Antibody Fv mutants against a DUF6471 domain-containing protein

Target, a DUF6471 domain-containing protein from Sphingomonadales (possibly one domain of it): MPVSYQMPSDRREWQHFVRAYLKAIMLLRGFTYQTLSEALSSKLGVEMHADQLRKLIHRGAFKAEFLLQCAVAMGIESLDMPRFESLTERGKR

Starting Fv: VH: EVQLVESGGGLVQPGGSLRLSCAASGFTFNLYAMHWVRQAPGKGLEWVASIDPFLNEEYYADSVKGRFTISADTSKNTAYLQMNSLRAEDTAVYYCARADYGESEQLDYWGQGTLVTVSS VL: DIQMTQSPSSLSASVGDRVTITCRASQSIGNELAWYQQKPGKAPKLLIYSASTLQSGVPSRFSGSRSGTDFTLTISSLQPEDFATYYCQQDYLLPITFGQGTKVEIK

Backbone model:
Amino acid sequence: MPVSYQMPSDRREWQHFVRAYLKAIMLLRGFTYQTLSEALSSKLGVEMHADQLRKLIHRGAFKAEFLLQCAVAMGIESLDMPRFESLTERGKR
Amino acid sequence: EVQLVESGGGLVQPGGSLRLSCAASGFTFNLYAMHWVRQAPGKGLEWVASIDPFLNEEYYADSVKGRFTISADTSKNTAYLQMNSLRAEDTAVYYCARADYGESEQLDYWGQGTLVTVSS
Amino acid sequence: DIQMTQSPSSLSASVGDRVTITCRASQSIGNELAWYQQKPGKAPKLLIYSASTLQSGVPSRFSGSRSGTDFTLTISSLQPEDFATYYCQQDYLLPITFGQGTKVEIK
Repeated sequence: MPVSYQMPSDRREWQHFVRAYLKAIMLLRGFTYQTLSEALSSKLGVEMHADQLRKLIHRGAFKAEFLLQCAVAMGIESLDMPRFESLTERGKR
Repeated sequence: EVQLVESGGGLVQPGGSLRLSCAASGFTFNLYAMHWVRQAPGKGLEWVASIDPFLNEEYYADSVKGRFTISADTSKNTAYLQMNSLRAEDTAVYYCARADYGESEQLDYWGQGTLVTVSS
Repeated sequence: DIQMTQSPSSLSASVGDRVTITCRASQSIGNELAWYQQKPGKAPKLLIYSASTLQSGVPSRFSGSRSGTDFTLTISSLQPEDFATYYCQQDYLLPITFGQGTKVEIK
């Protein structure tokens, strides 16, 4: 076993990494899909129904532009680079 | 090999309760959403509920909201459906299915199904 | 809720025929459409996802396409093992909804 940390090994795990990251930020900042949808609309004029937002985030295939829009909407000025294993079960096994 | 095995179906009277289990193996459980889809005898498919085990997010069809509770135990790789206040129209084969989060929430693997019969 | 309307409800065809099943969404769903095959007494099996992407292990005679809100499943040369009921399913918005099914009978 490598002693450093593990990286995503395929597209599916990269998608899981980014969706887990964005969801973790939402939880830390106290945002729900509804309140993030409202913040996107009010702060940026980005119109997206909360259920569409949930689905987009769950896929983890969203563009970097969208990630930044969510960060700005949540009042975030910098993004930490998390470790994949800290956000997923793969690092624990 | 991906496997999903449902259990817990049976005969129950109206107003009764059952708990269905879906034991999963062959994949990393918390990387996928789990769904329950039912099929009444001779009828089509109806989505019932879904859960993301990692995010602990649950969603329900209006027809079961308030009566059914989906849950997951990641330590046991098992999803559950607690069904309360059962009605005759809940009679169906209940399938659990795994959702691939890739391009869509398609149900790429299904269990064999377990029959729930609600009758006096 | 998004309604998915399949046509025809049933059809009969000979081995080797080209078979086409259509599914119409009640509103725009992009490519958020899957097709399933179900044989009697068995669970559904995923054939196609994202409207046109073939699931691993599914024969290449199956294909899917989209024109606006109309989606098509095509079996280019029907085989005896293709006797089944076919369902479309949207996952664009909750609740997830299925078409009513199309039963394919082989003469």

The site was largely helical and rich in basic residues. The heavy chain met target Arg12, His16, Arg19, Lys23, Tyr33 and His58, along with the nonpolar Ala20 and Leu87. The light chain met target Asp51, Gln52 and Lys55, and both chains reached target Arg54 and Arg59. Numbering ran sequentially along each chain, following no antibody scheme. All structures and changes in binding were predictions, not measurements. Each mutant was made from the running best, initially the starting Fv, and compared with it.

Heavy-chain Gly102Ser and Glu105Pro, both in CDR-H3, were predicted to weaken binding. Gly102 had only grazed target Arg12 and Arg59, while Glu105 had formed a salt bridge with target Arg54. The mutant could not be placed reliably. Lost charge or a more restricted loop backbone may have been responsible.

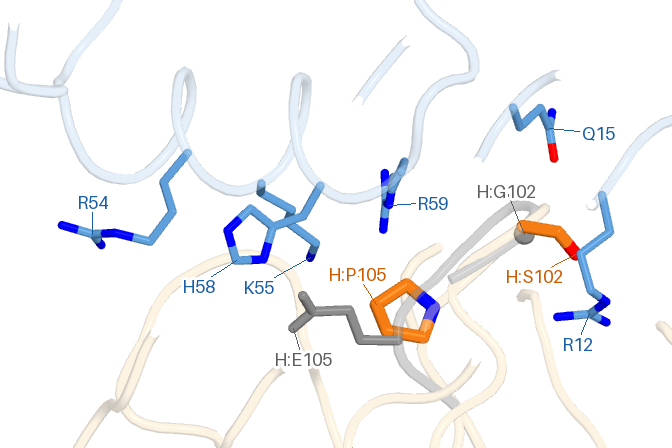
Heavy-chain Gly102Ser and Glu105Pro, with old side chains gray, new ones orange and target residues, including Arg12, Arg54 and Arg59, blue. Only one of the repeated predictions is pictured each time, with dashes for its possible hydrogen bonds; only those that persist from model to model count as bonds in the text.

With light-chain Tyr92Asn and Leu94Arg in CDR-L3, the modelled interaction got weaker. Tyr92 had hydrogen-bonded to target Gln52 and rested against it, and Leu94 had lain against target Arg54. No dependable pose emerged, but the shorter asparagine may have lost packing, and an arginine beside target Arg54 risked repulsion.

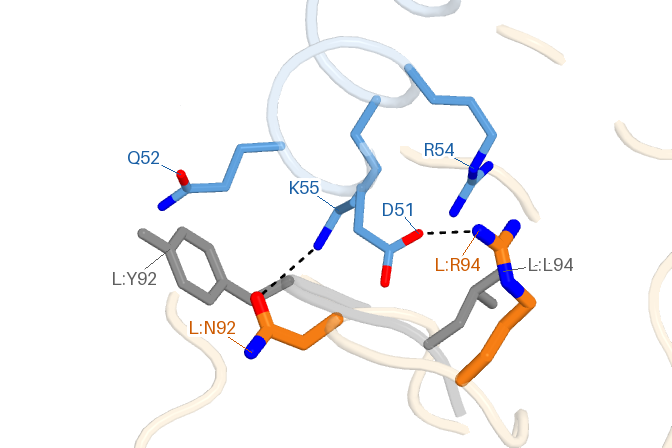
Light-chain Tyr92Asn and Leu94Arg with target Asp51, Gln52, Arg54 and Lys55.

Heavy-chain Asn30Phe in CDR-H1 and Asp52Tyr in CDR-H2 were computed to be unfavorable. Asn30 had been marginal to the interface, whereas Asp52 had formed a salt bridge with target Arg19. The new contacts were uncertain; trading that carboxylate for a bulky neutral ring was a plausible cost.

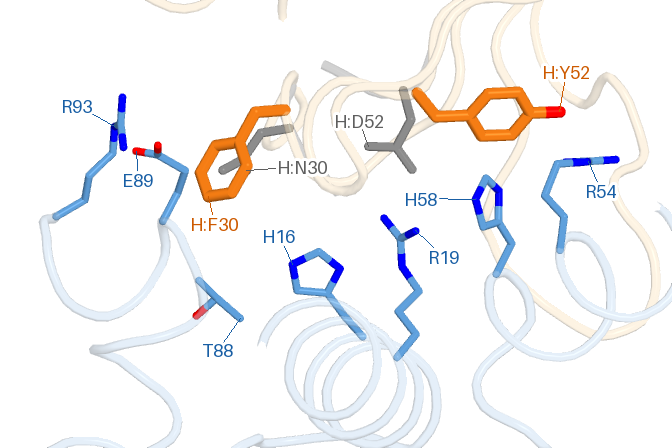
Heavy-chain Asn30Phe and Asp52Tyr laid onto the earlier pose, near target His16, Arg19 and His58.

The mutant carrying heavy-chain Asn30Leu and light-chain Pro95Arg ranked lower. Asn30 had only brushed target His16 and Arg19, Pro95 had made no lasting contact, and the mutant had no clear pose, so contacts did not explain the result. The proline may have helped shape CDR-L3.

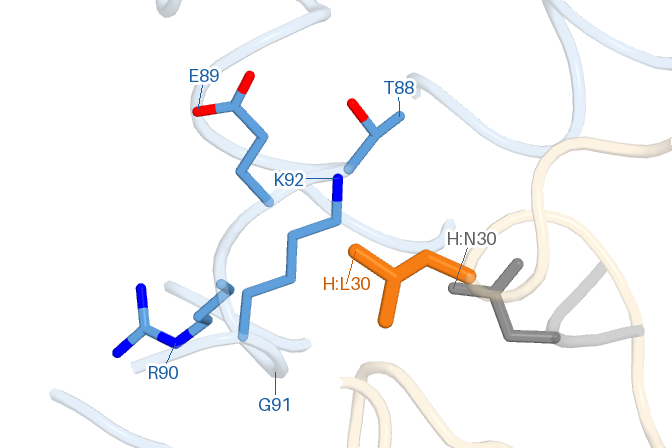
Heavy-chain Asn30Leu with target residues Thr88 through Lys92.

Heavy-chain Leu55Arg, Tyr101Trp, Glu103Leu and Ser104Glu together were predicted to destabilize the complex. Leu55 in CDR-H2 had packed against target Lys23 and His58, and Tyr101 in CDR-H3 against target Arg12, Arg19 and His58. Glu103 and Ser104 had bordered target Arg59. The placement was unresolved, leaving a positive charge near target Lys23 and an oversized ring as possible causes.

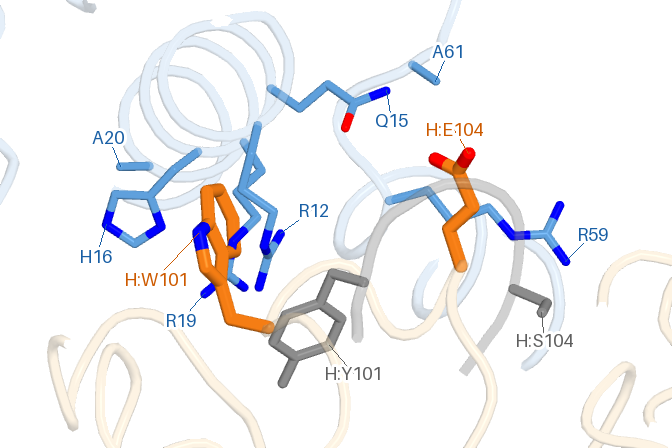
Heavy-chain Tyr101Trp and Ser104Glu laid onto the earlier pose, near target Arg12, Arg19 and Arg59.

Predicted binding weakened with heavy-chain Leu55Asn and light-chain Asp91Gly. Asp91 in CDR-L3 had held target Lys55 through a salt bridge and a backbone hydrogen bond. The model gave no trustworthy arrangement, but glycine could not supply the charge, and asparagine offered less nonpolar surface to target Lys23 and His58.

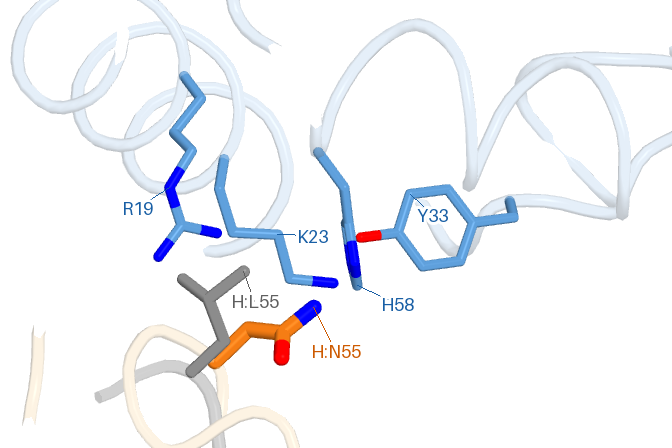
Heavy-chain Leu55Asn laid onto the earlier pose, with target Arg19, Lys23, Tyr33 and His58.

Heavy-chain Tyr59Asn with light-chain Glu32Lys was computed to be unfavorable. Tyr59 in CDR-H2 had leaned on target Arg54, and Glu32 in CDR-L1 had formed salt bridges with target Lys55 and Arg59. The mutant's pose was uncertain. The charge reversal probably turned attraction into repulsion, although losing the ring may also have mattered.

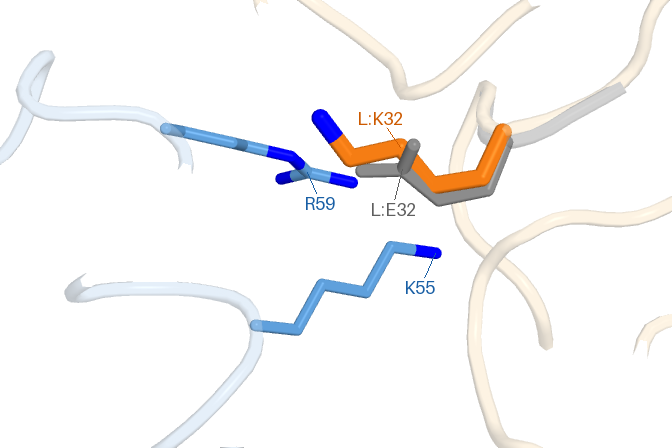
Light-chain Glu32Lys laid onto the earlier pose, with target Lys55 and Arg59.

Heavy-chain Glu103Gln alone left predicted binding essentially unchanged. A backbone hydrogen bond to target Arg59 disappeared, and the similarly sized, neutral glutamine found no regular partner. Neither that bond nor the charge seemed necessary. The mutation was not adopted here.

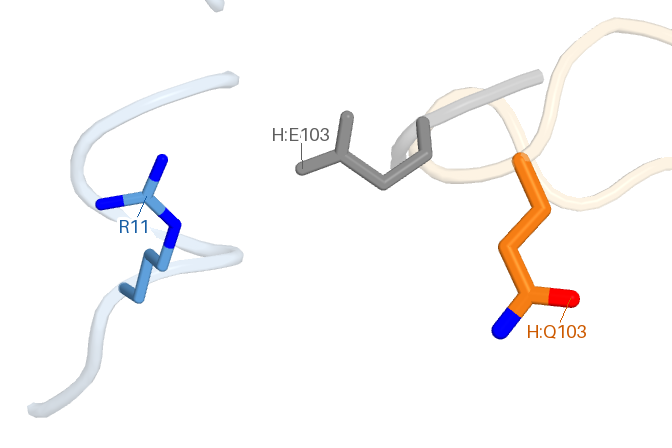
Heavy-chain Glu103Gln with target Arg11.

Heavy-chain Glu103Trp and light-chain Leu94Tyr made the modelled interaction weaker. Glu103 had made its backbone bond to target Arg59, and Leu94 had contacted target Asp51 and Arg54. No convincing pose was found. Since the charge at 103 had seemed dispensable, aromatic bulk at either position was the likelier problem. The starting Fv remained the running best.

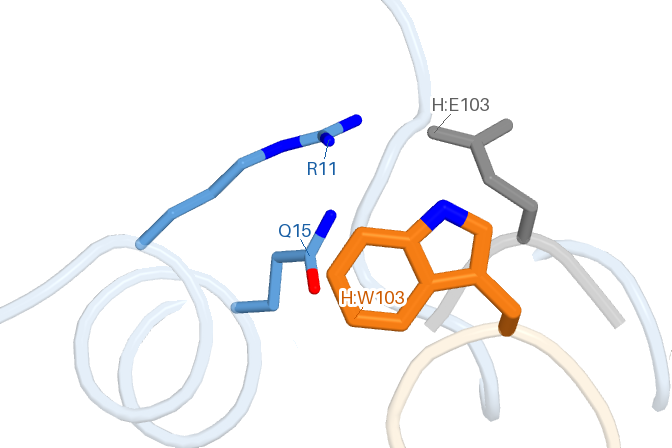
Heavy-chain Glu103Trp with target Arg11 and Gln15.

Heavy-chain Pro53Ala and light-chain Leu93Ser were predicted to strengthen binding, and both entered the running best. Position 53 in CDR-H2 had no consistent contact before or after. Leu93 had packed against target Asp51, which serine only skimmed. Elsewhere, heavy-chain Thr28, Leu31 and Leu55 gained packing against target Leu87, Arg12 and Arg19, respectively. Removing the proline may have let the heavy-chain loops settle closer, or a small polar residue may have suited the target's aspartate better than leucine did.

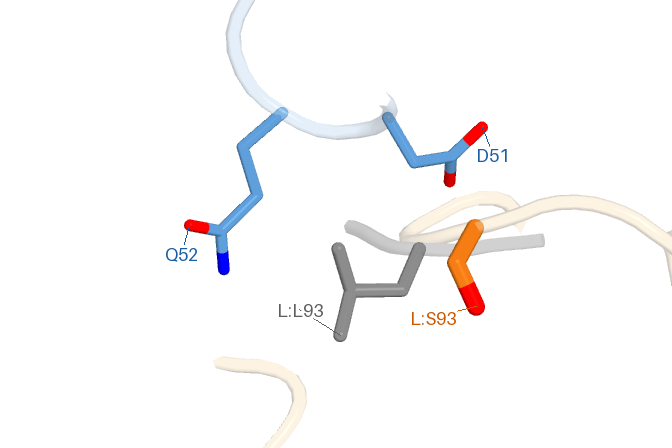
Light-chain Leu93Ser with target Asp51 and Gln52.

Heavy-chain Leu31Tyr, Gly102Phe, Glu103Gln and Glu105Asp were predicted to stabilize the complex, and all four were carried forward. Tyr31 in CDR-H1 kept leucine's packing against target Arg12 and His16 and exchanged target Leu87 for Glu13. Where glycine had hardly reached the target, Phe102 spread across its Arg12, Gln15, His16, Arg19 and Arg59. Gln103 stayed peripheral, and the shorter Asp105 lost the salt bridge to target Arg54.

Heavy-chain Phe54 and Asn56 also gained contacts with target Thr88 and Arg93, respectively, while heavy-chain Thr28, Tyr32 and Leu55 gave some up. The new rings may have helped by covering more of the target helix, but this mutant did not separate the four contributions.

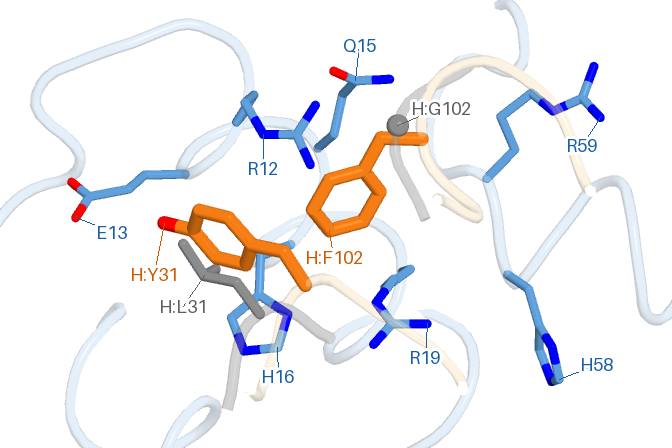
Heavy-chain Leu31Tyr and Gly102Phe near target Arg12, Glu13, Gln15, His16, Arg19 and Arg59.

Heavy-chain Phe102Gln ranked about level with the running best, which kept its phenylalanine. The ring's broad packing gave way to a hydrogen bond with target Arg12. Light-chain Glu32 gained a salt bridge to target Arg59, while heavy-chain Tyr31 lost touch with target Glu13, as did heavy-chain Asn56 with target Arg93. Polar contacts apparently could compensate, so a ring at 102 did not look essential.

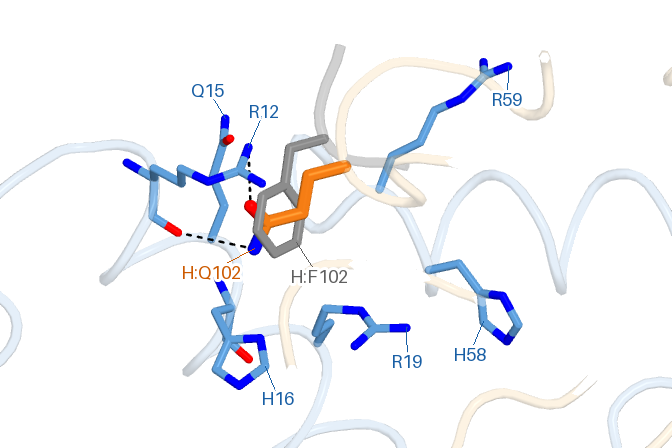
Heavy-chain Phe102Gln near target Arg12, Gln15, His16, Arg19 and Arg59.

The modelled interaction got much weaker with heavy-chain Leu55Gly and Tyr59Phe plus light-chain Tyr92Phe and Leu94Met. Leu55 had lain against target Arg19, Lys23 and His58, Tyr59 and Leu94 against target Arg54, and Tyr92 against target Gln52. The mutant could not be positioned with confidence. The other substitutions were fairly conservative, making the lost Leu55 side chain the leading, though unproven, explanation.

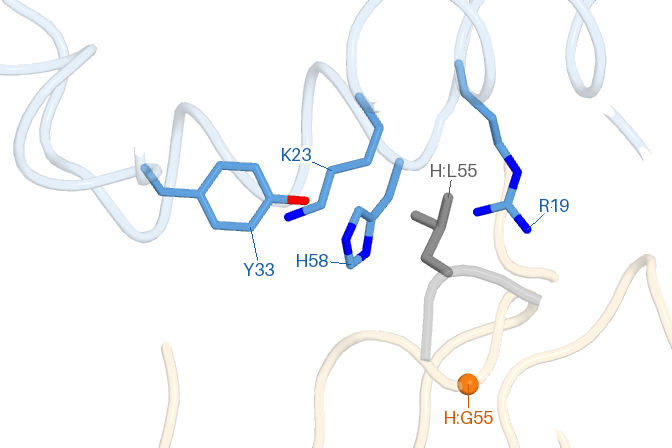
Heavy-chain Leu55Gly laid onto the earlier pose, with target Arg19, Lys23, Tyr33 and His58.

Heavy-chain Tyr31Arg, Glu57Asn, Tyr101Leu and Gln103Tyr were computed to be strongly unfavorable. Glu57 in CDR-H2 had formed a salt bridge with target Lys23 and hydrogen bonds with target Tyr33 and His58. Tyr31 had covered target Arg12, Glu13 and His16, while Tyr101 and Gln103 had made only glancing contact. The new geometry was undetermined; losing the carboxylate and adding a positive charge near target Arg12 could both have hurt.

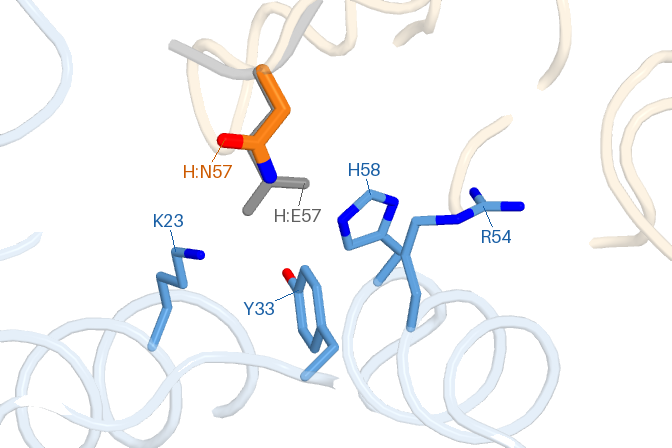
Heavy-chain Glu57Asn laid onto the earlier pose, with target Lys23, Tyr33, Arg54 and His58.

Heavy-chain Tyr32Gln and Ser104Ala with light-chain Tyr92Phe and Ser93Glu ranked far lower. Gln32 lost tyrosine's slight contact with target Arg12, and Glu93 lost serine's hydrogen bond to target Asp51. The pose shifted: Ala104 met target His58, Phe92 traded packing against target Gln52 for a backbone bond to target Lys55, and heavy-chain Asp52 switched its salt bridge from target Arg19 to Lys23. Repulsion between Glu93 and target Asp51 may have contributed, and the new contacts evidently did not compensate.

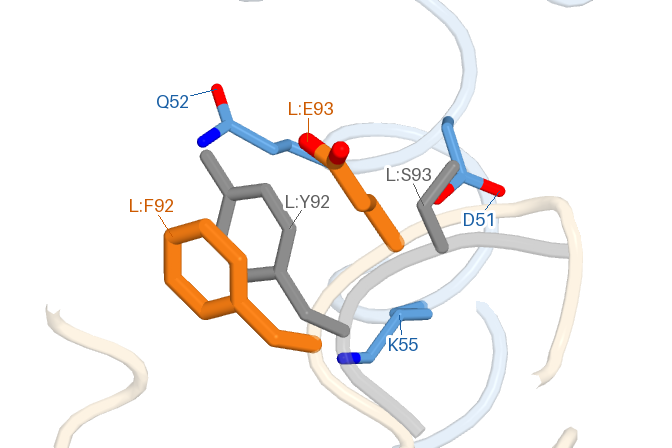
Light-chain Tyr92Phe and Ser93Glu with target Asp51, Gln52 and Lys55.

On its own, heavy-chain Glu57Val was predicted to weaken binding greatly. No reliable pose remained. A short, nonpolar valine could reproduce neither the salt bridge to target Lys23 nor the hydrogen bonds to target Tyr33 and His58. This mutant isolated the position and suggested that the glutamate's polar network anchored the interface.

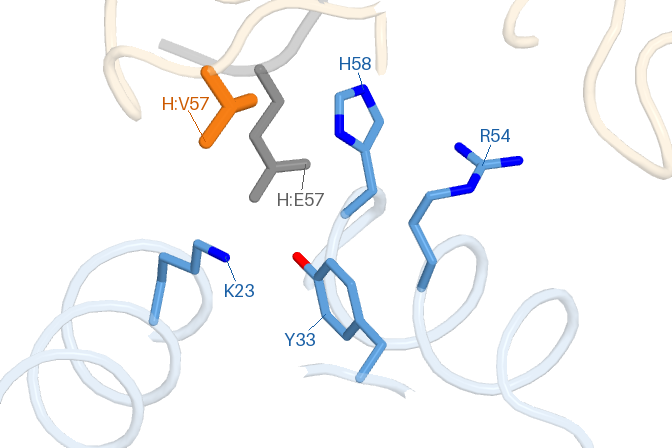
Heavy-chain Glu57Val with target Lys23, Tyr33, Arg54 and His58.

With heavy-chain Ala99Phe in CDR-H3, the modelled interaction got stronger, and this mutant became the running best. Neither residue stayed in touch with the target, so direct contact did not explain the gain. Heavy-chain Tyr31 and Tyr32 gained hydrogen bonds to target Glu13 and Arg12, respectively, and heavy-chain Tyr101 packed against target Arg59. Heavy-chain Asn56 let go of target Arg93, and heavy-chain Asp100 lost its salt bridge to target Arg12. The ring may have braced the neighboring loops.

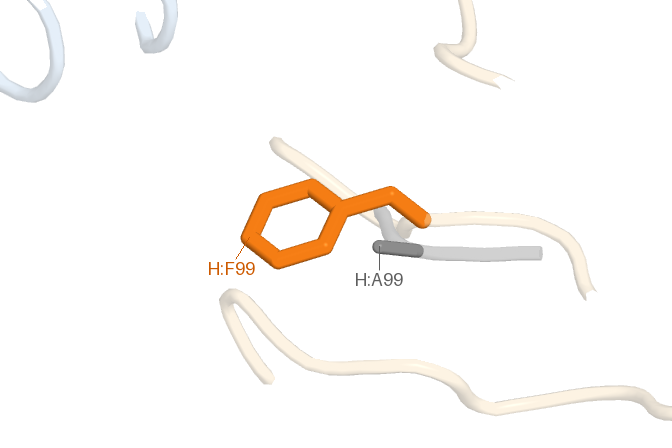
Heavy-chain Ala99Phe, with no target residue near enough to be drawn.

Heavy-chain Ala33Glu and Tyr101Ser were predicted to destabilize the complex severely and were not kept. Tyr101 had packed against target Arg19, His58 and Arg59, with a backbone bond to the last, and serine scarcely reached them. Glu33 in CDR-H1 gained a hydrogen bond to target His58 that alanine had lacked, and heavy-chain Asp100 recovered its salt bridge to target Arg12. Lost aromatic packing probably outweighed such gains, though the added glutamate may have carried its own cost.

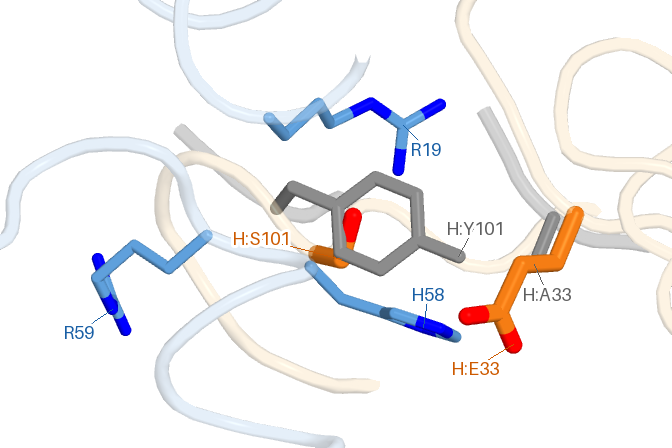
Heavy-chain Ala33Glu and Tyr101Ser with target Arg19, His58 and Arg59.

The best design overall was the Ala99Phe mutant, which also carried heavy-chain Leu31Tyr, Pro53Ala, Gly102Phe, Glu103Gln and Glu105Asp and light-chain Leu93Ser. It ranked far higher than the starting Fv, and its interface was predicted with moderate confidence.

Final Fv: VH: EVQLVESGGGLVQPGGSLRLSCAASGFTFNYYAMHWVRQAPGKGLEWVASIDAFLNEEYYADSVKGRFTISADTSKNTAYLQMNSLRAEDTAVYYCARFDYFQSDQLDYWGQGTLVTVSS VL: DIQMTQSPSSLSASVGDRVTITCRASQSIGNELAWYQQKPGKAPKLLIYSASTLQSGVPSRFSGSRSGTDFTLTISSLQPEDFATYYCQQDYSLPITFGQGTKVEIK

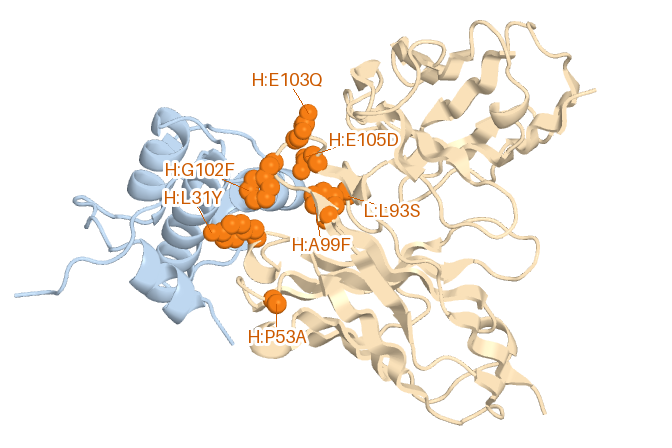
The whole final complex, with the target pale blue, the binder pale orange and side chains that differ from the start as orange spheres.

The predictions favored a binder that met this basic surface with well-placed carboxylates. The clearest case was heavy-chain Glu57, facing target Lys23, Tyr33 and His58. In the final model, heavy-chain Asp52 also paired with target Arg19, heavy-chain Asp105 with target Arg59, and light-chain Glu32 and Asp91 with target Lys55, although these positions had been changed only in combinations.

Around those charges, the favored design used aromatic and nonpolar packing: heavy-chain Tyr31 against target Glu13 and His16, heavy-chain Leu55 and Tyr101 around target Arg19 and His58, and heavy-chain Tyr59 and light-chain Leu94 against target Arg54. Heavy-chain Phe54, never varied, covered target Ala20 and Leu87. Away from direct contact, the predictions preferred phenylalanine to alanine at heavy-chain 99. They also favored heavy-chain Ala53 paired with light-chain Ser93, and tolerated glutamine at heavy-chain 102 and 103. They argued against removing Glu57 and, less directly, against shrinking heavy-chain Leu55 or Tyr101, putting positive charges opposite the target's lysines and arginines, or placing an acid beside target Asp51.